# Mutating a nanobody against a staphylococcal HTH domain protein

The target is a helix-turn-helix (HTH) domain protein from Staphylococcus that binds the mecA promoter region. The site is mostly helical, running from Lys13 to Thr31 with a loop at Gly22, Tyr23 and Thr24, and taking in a second stretch from Leu60 to Ser69.

Target sequence: MDRQSFTDLIQTKFKMVRIEAGYTQDTMAQTIGLSKKTLVQIEKERVLPNWTTCISICALFRDSEVLNSTFGCDPLEIVSNNFKKSLCISKPCTNK

Starting nanobody: QVQLQESGGGSVQAGGSLKLSCAASGRTFSDYVVGWFRQAPGQDREFVATIESDGDTEYADSVKGRFTISRDNAKNTGYLQMNSLKPEDTAVYYCAAWRESDEPGRRPRKYWGQGTQVTVSS

This is the structural model for those sequences.
């Protein structure tokens, strides 16, 4: 899954993940470190969540039925695979 | 302390309609979120729809335009109107209710019904 598709899925599922977890917009924003204004715009699909927000959702809501069903696997595996791919493309480790 | 009972499930032909009810007892649930979830055999439980205490609704993409969630706080009951049913809507449908958390990082207790079967034939 490429980063754009991942970001789009997180945006699309964002409100569902919040409601599933039982957070208000205020408490969700405080939990994940966003302003309420930004959170509202993401839920209205007017703003894409940035990369760090997407990772935070996967980490803090790893147990979400919405996320697990959407990805078909552990949400942190999606994040890890993106990170490992990036490292492999970028440079060999350790010899420097 | 909240007890939920679903009703209104059954078998229908594709294109048909059903209306599910979720009756709460033990407490009024006017300040609760009411949600509907479903689980088909061999699949993970899937979010279907929610209605917040203020009437704000959210739907899964797979049901938008076909399903309508509603609530009657005077009757302590939530509803899911399901129109244009498809065979892929076949599942056990669960009602759930919870209060929204006022503490960051703390999730509320969810109360679940026992589920009601919906079967949609081709």
């Amino acid at each position: 899954m490429d980063r754009q598709s991942f970001t789009d899925l997180i945006q699309t599922k964002f409100k569902m993940v919040r409601i599933e977890a039982g957070y208000t917009q205020d408490t969700m924003a405080q939990t994940i470190g966003l302003s309420k204004k930004t959170l509202v715009q993401i839920e209205k699909e007017r703003v894409l969540p940035n990369w760090t927000t997407c990772i935070s959702i996967c980490a803090l809501f790893r147990d979400s039925e919405v996320l697990n069903s959407t990805f078909g696997c552990d949400p942190l595996e999606i994040v890890s695979n993106n990170f490992k791919k990036s490292l492999c493309i970028s440079k060999p480790c350790t010899n420097k | 302390q909240v007890q939920l009972q679903e009703s209104g499930g059954g078998s229908v032909q594709a294109g048909g309609s059903l209306k599910l009810s979720c009756a709460a007892s033990g407490r009024t649930f006017s300040d609760y979120v009411v949600g509907w979830f479903r689980q088909a055999p061999g699949q993970d439980r899937e979010f279907v729809a929610t209605i917040e205490s203020d009437g704000d609704t959210e739907y899964a993409d797979s049901v938008k335009g076909r399903f309508t969630i509603s609530r009657d706080n005077a009757k302590n009951t939530g509803y899911l109107q399901m129109n244009s049913l498809k065979p892929e809507d076949t599942a056990v449908y669960y009602c759930a209710a919870w209060r929204e958390s006022d503490e960051p990082g703390r999730r509320p207790r969810k109360y679940w019904g026992q589920g009601t079967q919906v079967t949609v034939s081709s």

The binder is a 122-residue VHH, and numbering is sequential along each chain rather than by an antibody scheme. Its CDR2 faces target Lys15, Met16 and Ile19, its CDR3 follows the target loop and the helix beyond, and its framework meets target Glu65 and Val66. All structures and binding changes here are computational predictions, not experimental observations. Each trial makes one mutation in the running best and is compared with it.

## Trial 1: G105V

G105V is computed to be strongly unfavorable. Binder Gly105, in CDR3, hydrogen-bonds through its backbone to target Thr31, and with valine the complex can no longer be modelled reliably. Valine branches right beside the backbone, which may prevent the conformation this part of the loop needs. The starting design remains the running best.

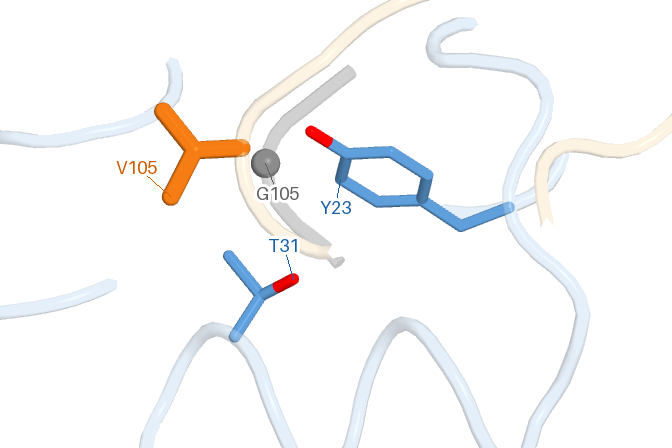
G105V near target Tyr23 and Thr31, with the old side chain in gray, the new one in orange and target residues in blue. Throughout, dashed lines are the polar contacts of just the one model drawn; a bond that most other predictions lack is treated as absent in the text.

## Trial 2: E103G

The calculation heavily disfavors E103G. Binder Glu103, in CDR3, only grazes target Tyr23 and Thr27, yet the glycine variant has no dependable placement on the target. Such faint contacts do not explain the loss. Glycine may make the loop too flexible, and the mutation is dropped.

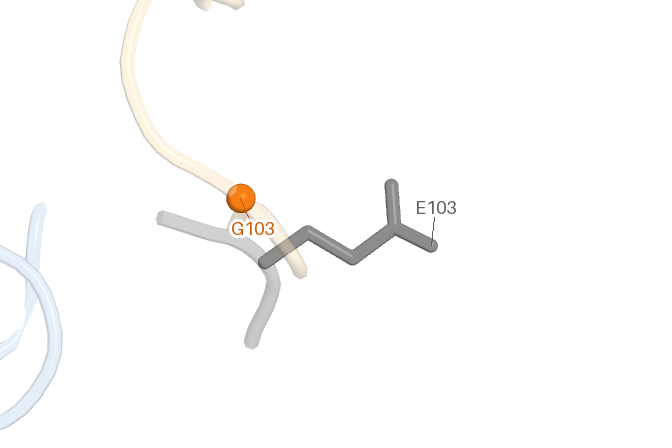
Close-up of E103G, with no target residue near enough to be drawn.

## Trial 3: V33E

V33E is expected to hurt binding badly. Binder Val33, in CDR1, lies at the edge of contact with target Ile19, and glutamate leaves the binding mode uncertain. A carboxylate beside that hydrocarbon side chain would probably lose water without gaining a polar partner. Valine stays.

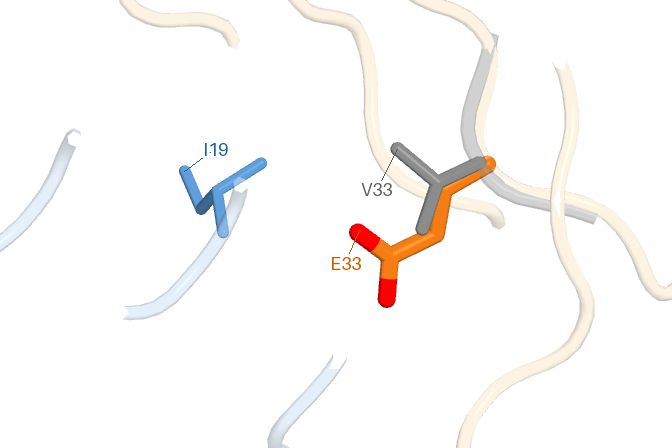
V33E laid onto the earlier design's pose, beside target Ile19.

## Trial 4: S101V

With S101V, the nanobody is predicted to bind far more weakly. Binder Ser101, in CDR3, forms a backbone-to-backbone hydrogen bond with target Gly22, rests against Tyr23 and bonds through its backbone to Thr27. No trustworthy complex emerges for valine. Backbone bonds demand a close approach, which a larger, branched side chain plausibly obstructs, so serine is retained.

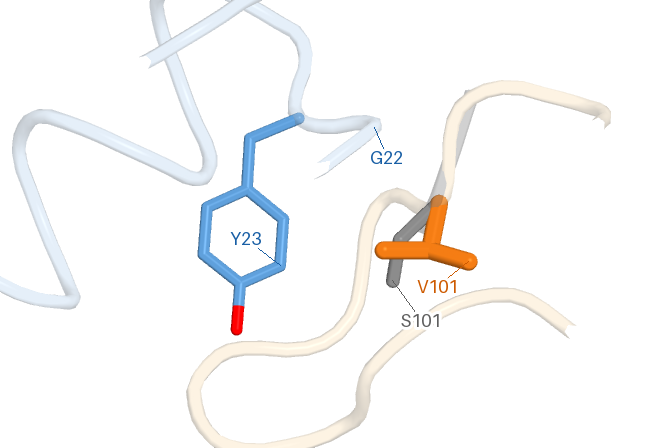
S101V beside target Gly22 and Tyr23.

## Trial 5: G105M

G105M is computed to be about neutral. Binder Met105 keeps glycine's backbone hydrogen bond to target Thr31 and adds side-chain contact with the same residue. The position evidently does not require glycine, which suggests that valine's difficulty is its branching near the backbone. The running best is unchanged.

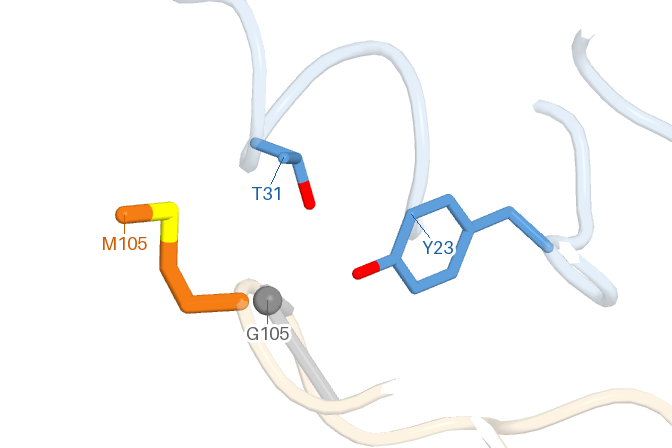
G105M with target Tyr23 and Thr31.

## Trial 6: E58L

E58L is favored by the calculation. Binder Glu58, in CDR2, lies against target Lys15, Met16 and Ile19 and forms a salt bridge with the lysine. Leucine gives up the bridge but keeps all three packing partners. Methionine, isoleucine and the hydrocarbon stem of lysine make a greasy patch that likely suits leucine better than a charge, particularly as binder Asp56 already pairs with target Lys15. This variant becomes the running best.

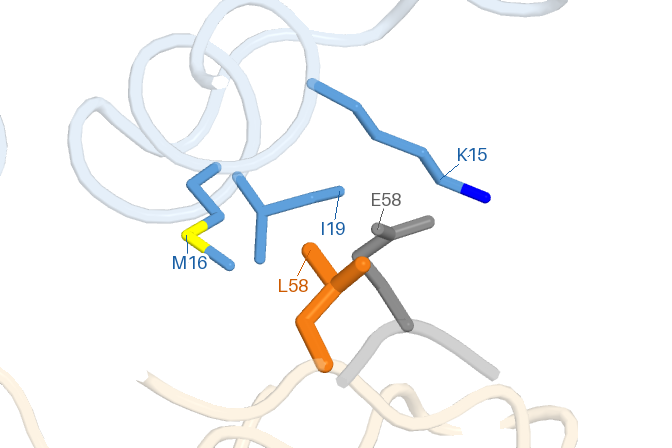
E58L against target Lys15, Met16 and Ile19.

## Trial 7: L58F

L58F is predicted to weaken binding sharply. Binder Phe58 touches the same target Lys15, Met16 and Ile19 as leucine, but contacts shift elsewhere. The binder gains Trp98 packing with target Ile19, Pro104 packing with target Thr31 and a backbone hydrogen bond from Gly105 to target Tyr23. Meanwhile, its Phe37, Phe47 and Glu52 lose their packing with target Glu65, Val66 and Ile19, respectively.

The rigid ring may be too bulky for the patch, reseating the nanobody at the expense of its framework contacts. Leu58 is kept.

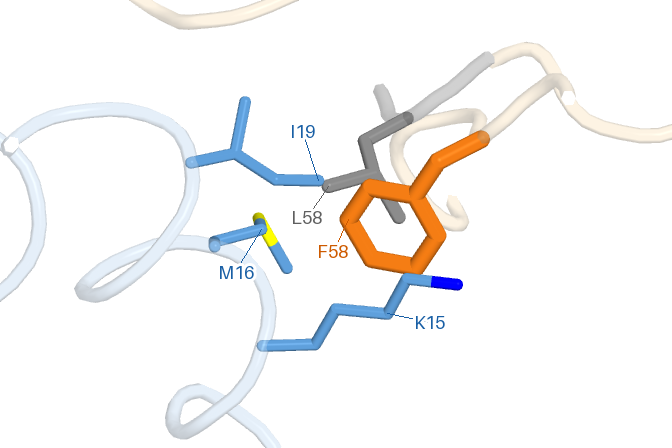
L58F against target Lys15, Met16 and Ile19.

## Trial 8: R107W

R107W is strongly disfavored by the calculation. Binder Arg107, in CDR3, lies along target Tyr23 and Phe61, hydrogen-bonds to the backbone of Leu60 and forms a salt bridge with Asp63. The tryptophan variant cannot be placed with confidence. An indole could offer aromatic contact, but it lacks the charge and flexible reach that seem to let arginine serve all these partners. Arginine stays.

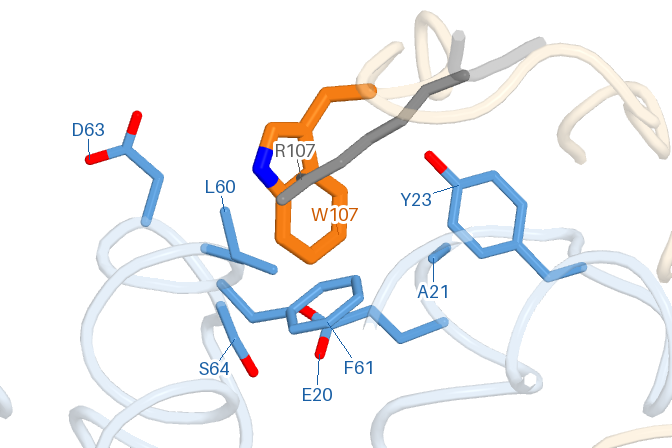
R107W among target Glu20, Ala21, Tyr23, Leu60, Phe61, Asp63 and Ser64.

## Trial 9: D56Y

D56Y is expected to make little difference. Binder Asp56, in CDR2, forms a salt bridge with target Lys15, whereas tyrosine leans against that lysine. The two ways of engaging it appear roughly interchangeable here, and the running best keeps aspartate.

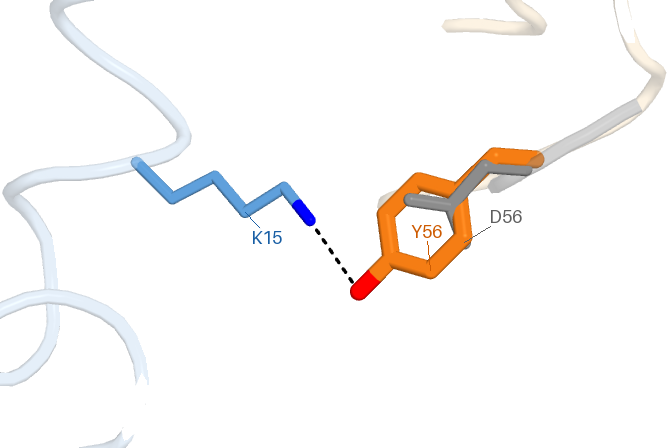
D56Y beside target Lys15.

## Trial 10: T50R

For T50R, the computed effect is severely unfavorable. Binder Thr50, in CDR2, sits against target Ile19, and arginine leaves no well-defined complex. A long cation probably crowds this nonpolar contact and may also be repelled by nearby target Lys15. The mutation is not carried forward.

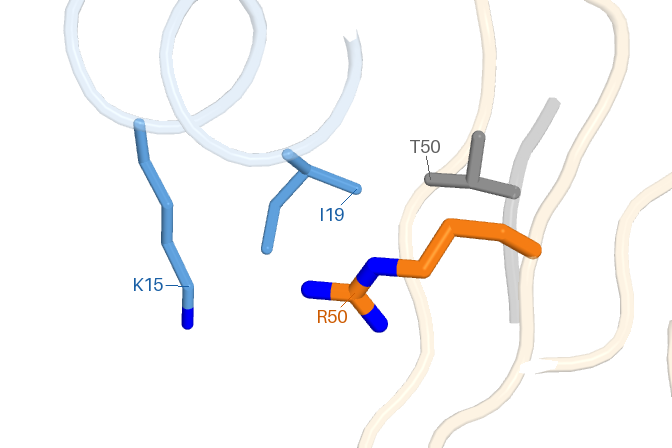
T50R near target Lys15 and Ile19.

## Trial 11: E103V

The E103V variant is predicted to bind more tightly. Binder Val103 brushes target Tyr23 and Thr27 as lightly as glutamate does, so the contacts do not account for the gain. Set beside the glycine result, it suggests an effect on CDR3 itself: valine restricts the backbone where glycine loosens it. E103V joins E58L in the running best.

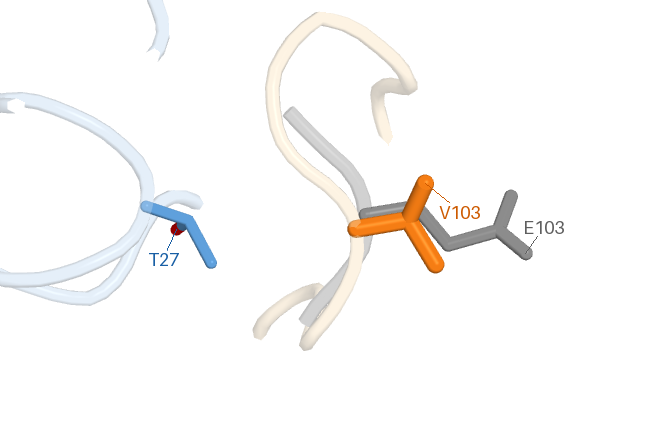
E103V near target Thr27.

## Trial 12: Y59V

Y59V leaves predicted binding essentially unchanged. In CDR2, binder Tyr59 and its replacement both make only marginal contact with target Met16. The aromatic ring seems to contribute little to the interface, and the running best retains tyrosine.

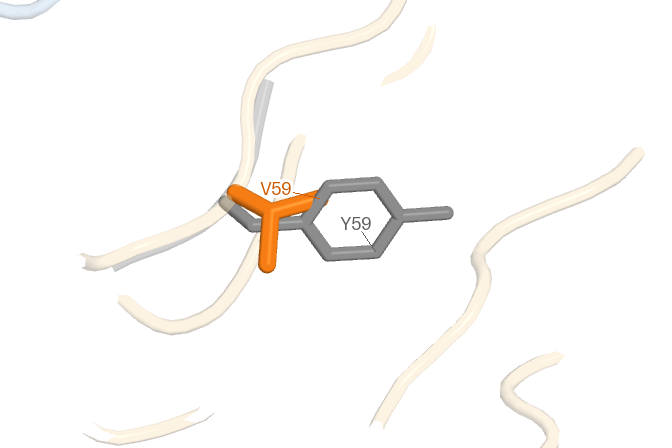
Close-up of Y59V, with no target residue within drawing range.

## Trial 13: E100L

E100L is expected to help binding. In the running best, binder Glu100 of CDR3 contacts target Gly22 and Thr24. Leucine keeps both and also reaches target Ile19 and Tyr23. Elsewhere, binder Val33 settles against target Ile19, and binder Glu52 gains a salt bridge with target Lys15.

As at binder position 58, a leucine replaces a glutamate beside target Ile19, and more complete nonpolar cover of that residue is a plausible reason for the gain. The running best now carries E58L/E100L/E103V.

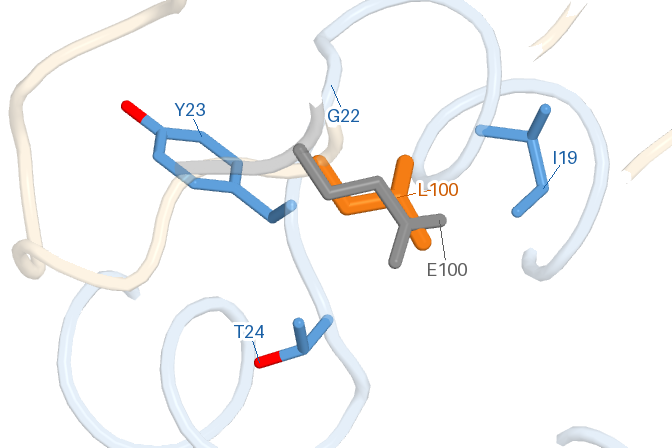
E100L with target Ile19, Gly22, Tyr23 and Thr24.

## Trial 14: G105Y

The calculation neither favors nor disfavors G105Y. Binder Gly105 now makes backbone hydrogen bonds to both target Tyr23 and Thr31. Tyrosine keeps only the bond to Thr31 and adds packing there, apparently an even trade. Like methionine, it has no branch at its first side-chain carbon, which fits the idea that shape near the backbone matters more than overall size. Glycine remains.

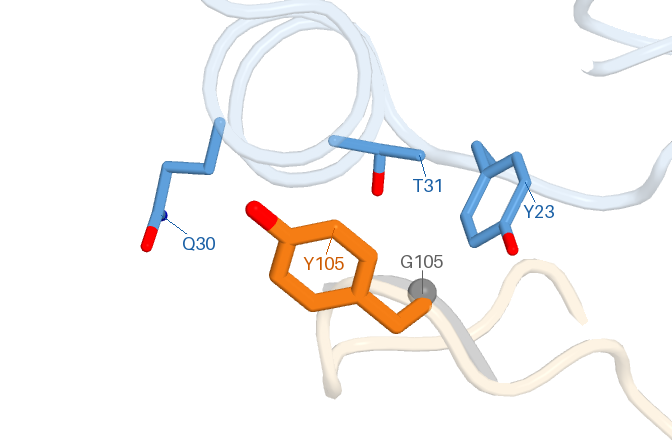
G105Y near target Tyr23, Gln30 and Thr31.

## Trial 15: P108R

P108R has no appreciable computed effect. Binder Pro108, in CDR3, rests on target Gly22, while arginine finds no persistent partner. Binder Phe47 also loses contact with target Glu20. Neither contact appears decisive, but the mutation brings no predicted benefit and is not adopted.

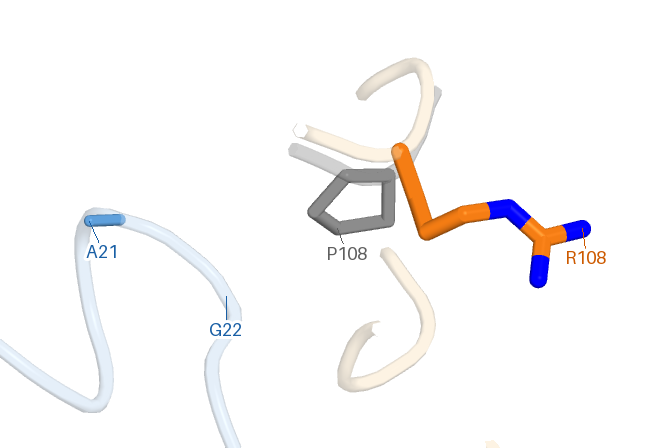
P108R beside target Ala21 and Gly22.

## Trial 16: R99I

With R99I, the nanobody is predicted to bind about as tightly as before. Binder Arg99, in CDR3, only skims target Gly22, as does isoleucine, and binder Val33 loses its packing with target Ile19. Unlike at neighboring position 100, a hydrophobic side chain here finds no additional surface to cover. Arginine is kept.

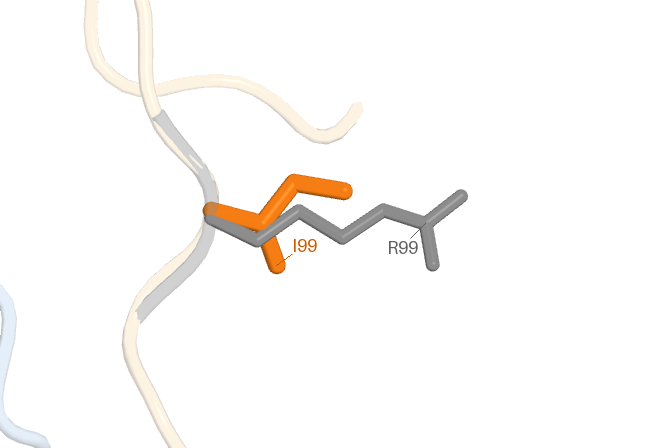
Close-up of R99I, with no target residue close enough to appear.

## The final design

The best design overall is E58L/E100L/E103V. It is predicted to bind far more tightly than the starting nanobody, and its interface is modelled with confidence.

Final sequence: QVQLQESGGGSVQAGGSLKLSCAASGRTFSDYVVGWFRQAPGQDREFVATIESDGDTLYADSVKGRFTISRDNAKNTGYLQMNSLKPEDTAVYYCAAWRLSDVPGRRPRKYWGQGTQVTVSS

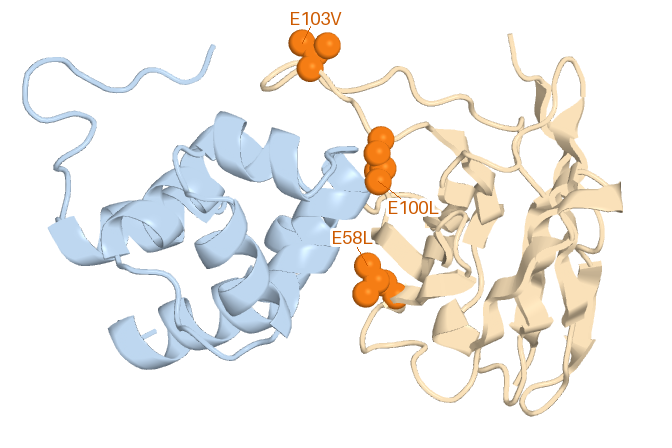
The whole final complex, with the target in pale blue, the binder in pale orange and the side chains that differ from the start as orange spheres.

## What this target wants from a binder

The predictions favor compact, largely nonpolar cover around target Ile19. Binder Val33, Thr50, Leu58, Trp98 and Leu100 all contact it, with Leu58 extending to target Met16 and Leu100 to the target loop. Leucine is preferred to glutamate at both 58 and 100. Glutamate at 33, arginine at 50 and phenylalanine at 58 are substitutions to avoid.

Along the target loop, the predictions favor a CDR3 that preserves its backbone hydrogen bonds to target Gly22, Tyr23, Thr27 and Thr31. In the binder, that means a small serine at 101, valine rather than glycine at 103, and glycine, methionine or tyrosine rather than valine at 105.

Binder charges appear best placed where they have partners. Arg107, which pairs with target Asp63 while lying along target Tyr23 and Phe61, should not be traded for tryptophan. The final model also pairs binder Glu52 and Asp56 with target Lys15, binder Asp61 with target Lys13, and binder Arg45 with target Glu65, beside the framework packing of binder Phe37 and Phe47. Of these, only Asp56 is tested, and tyrosine is computed to serve about as well. Binder positions 59, 99 and 108 tolerate the substitutions tried, with no predicted gain.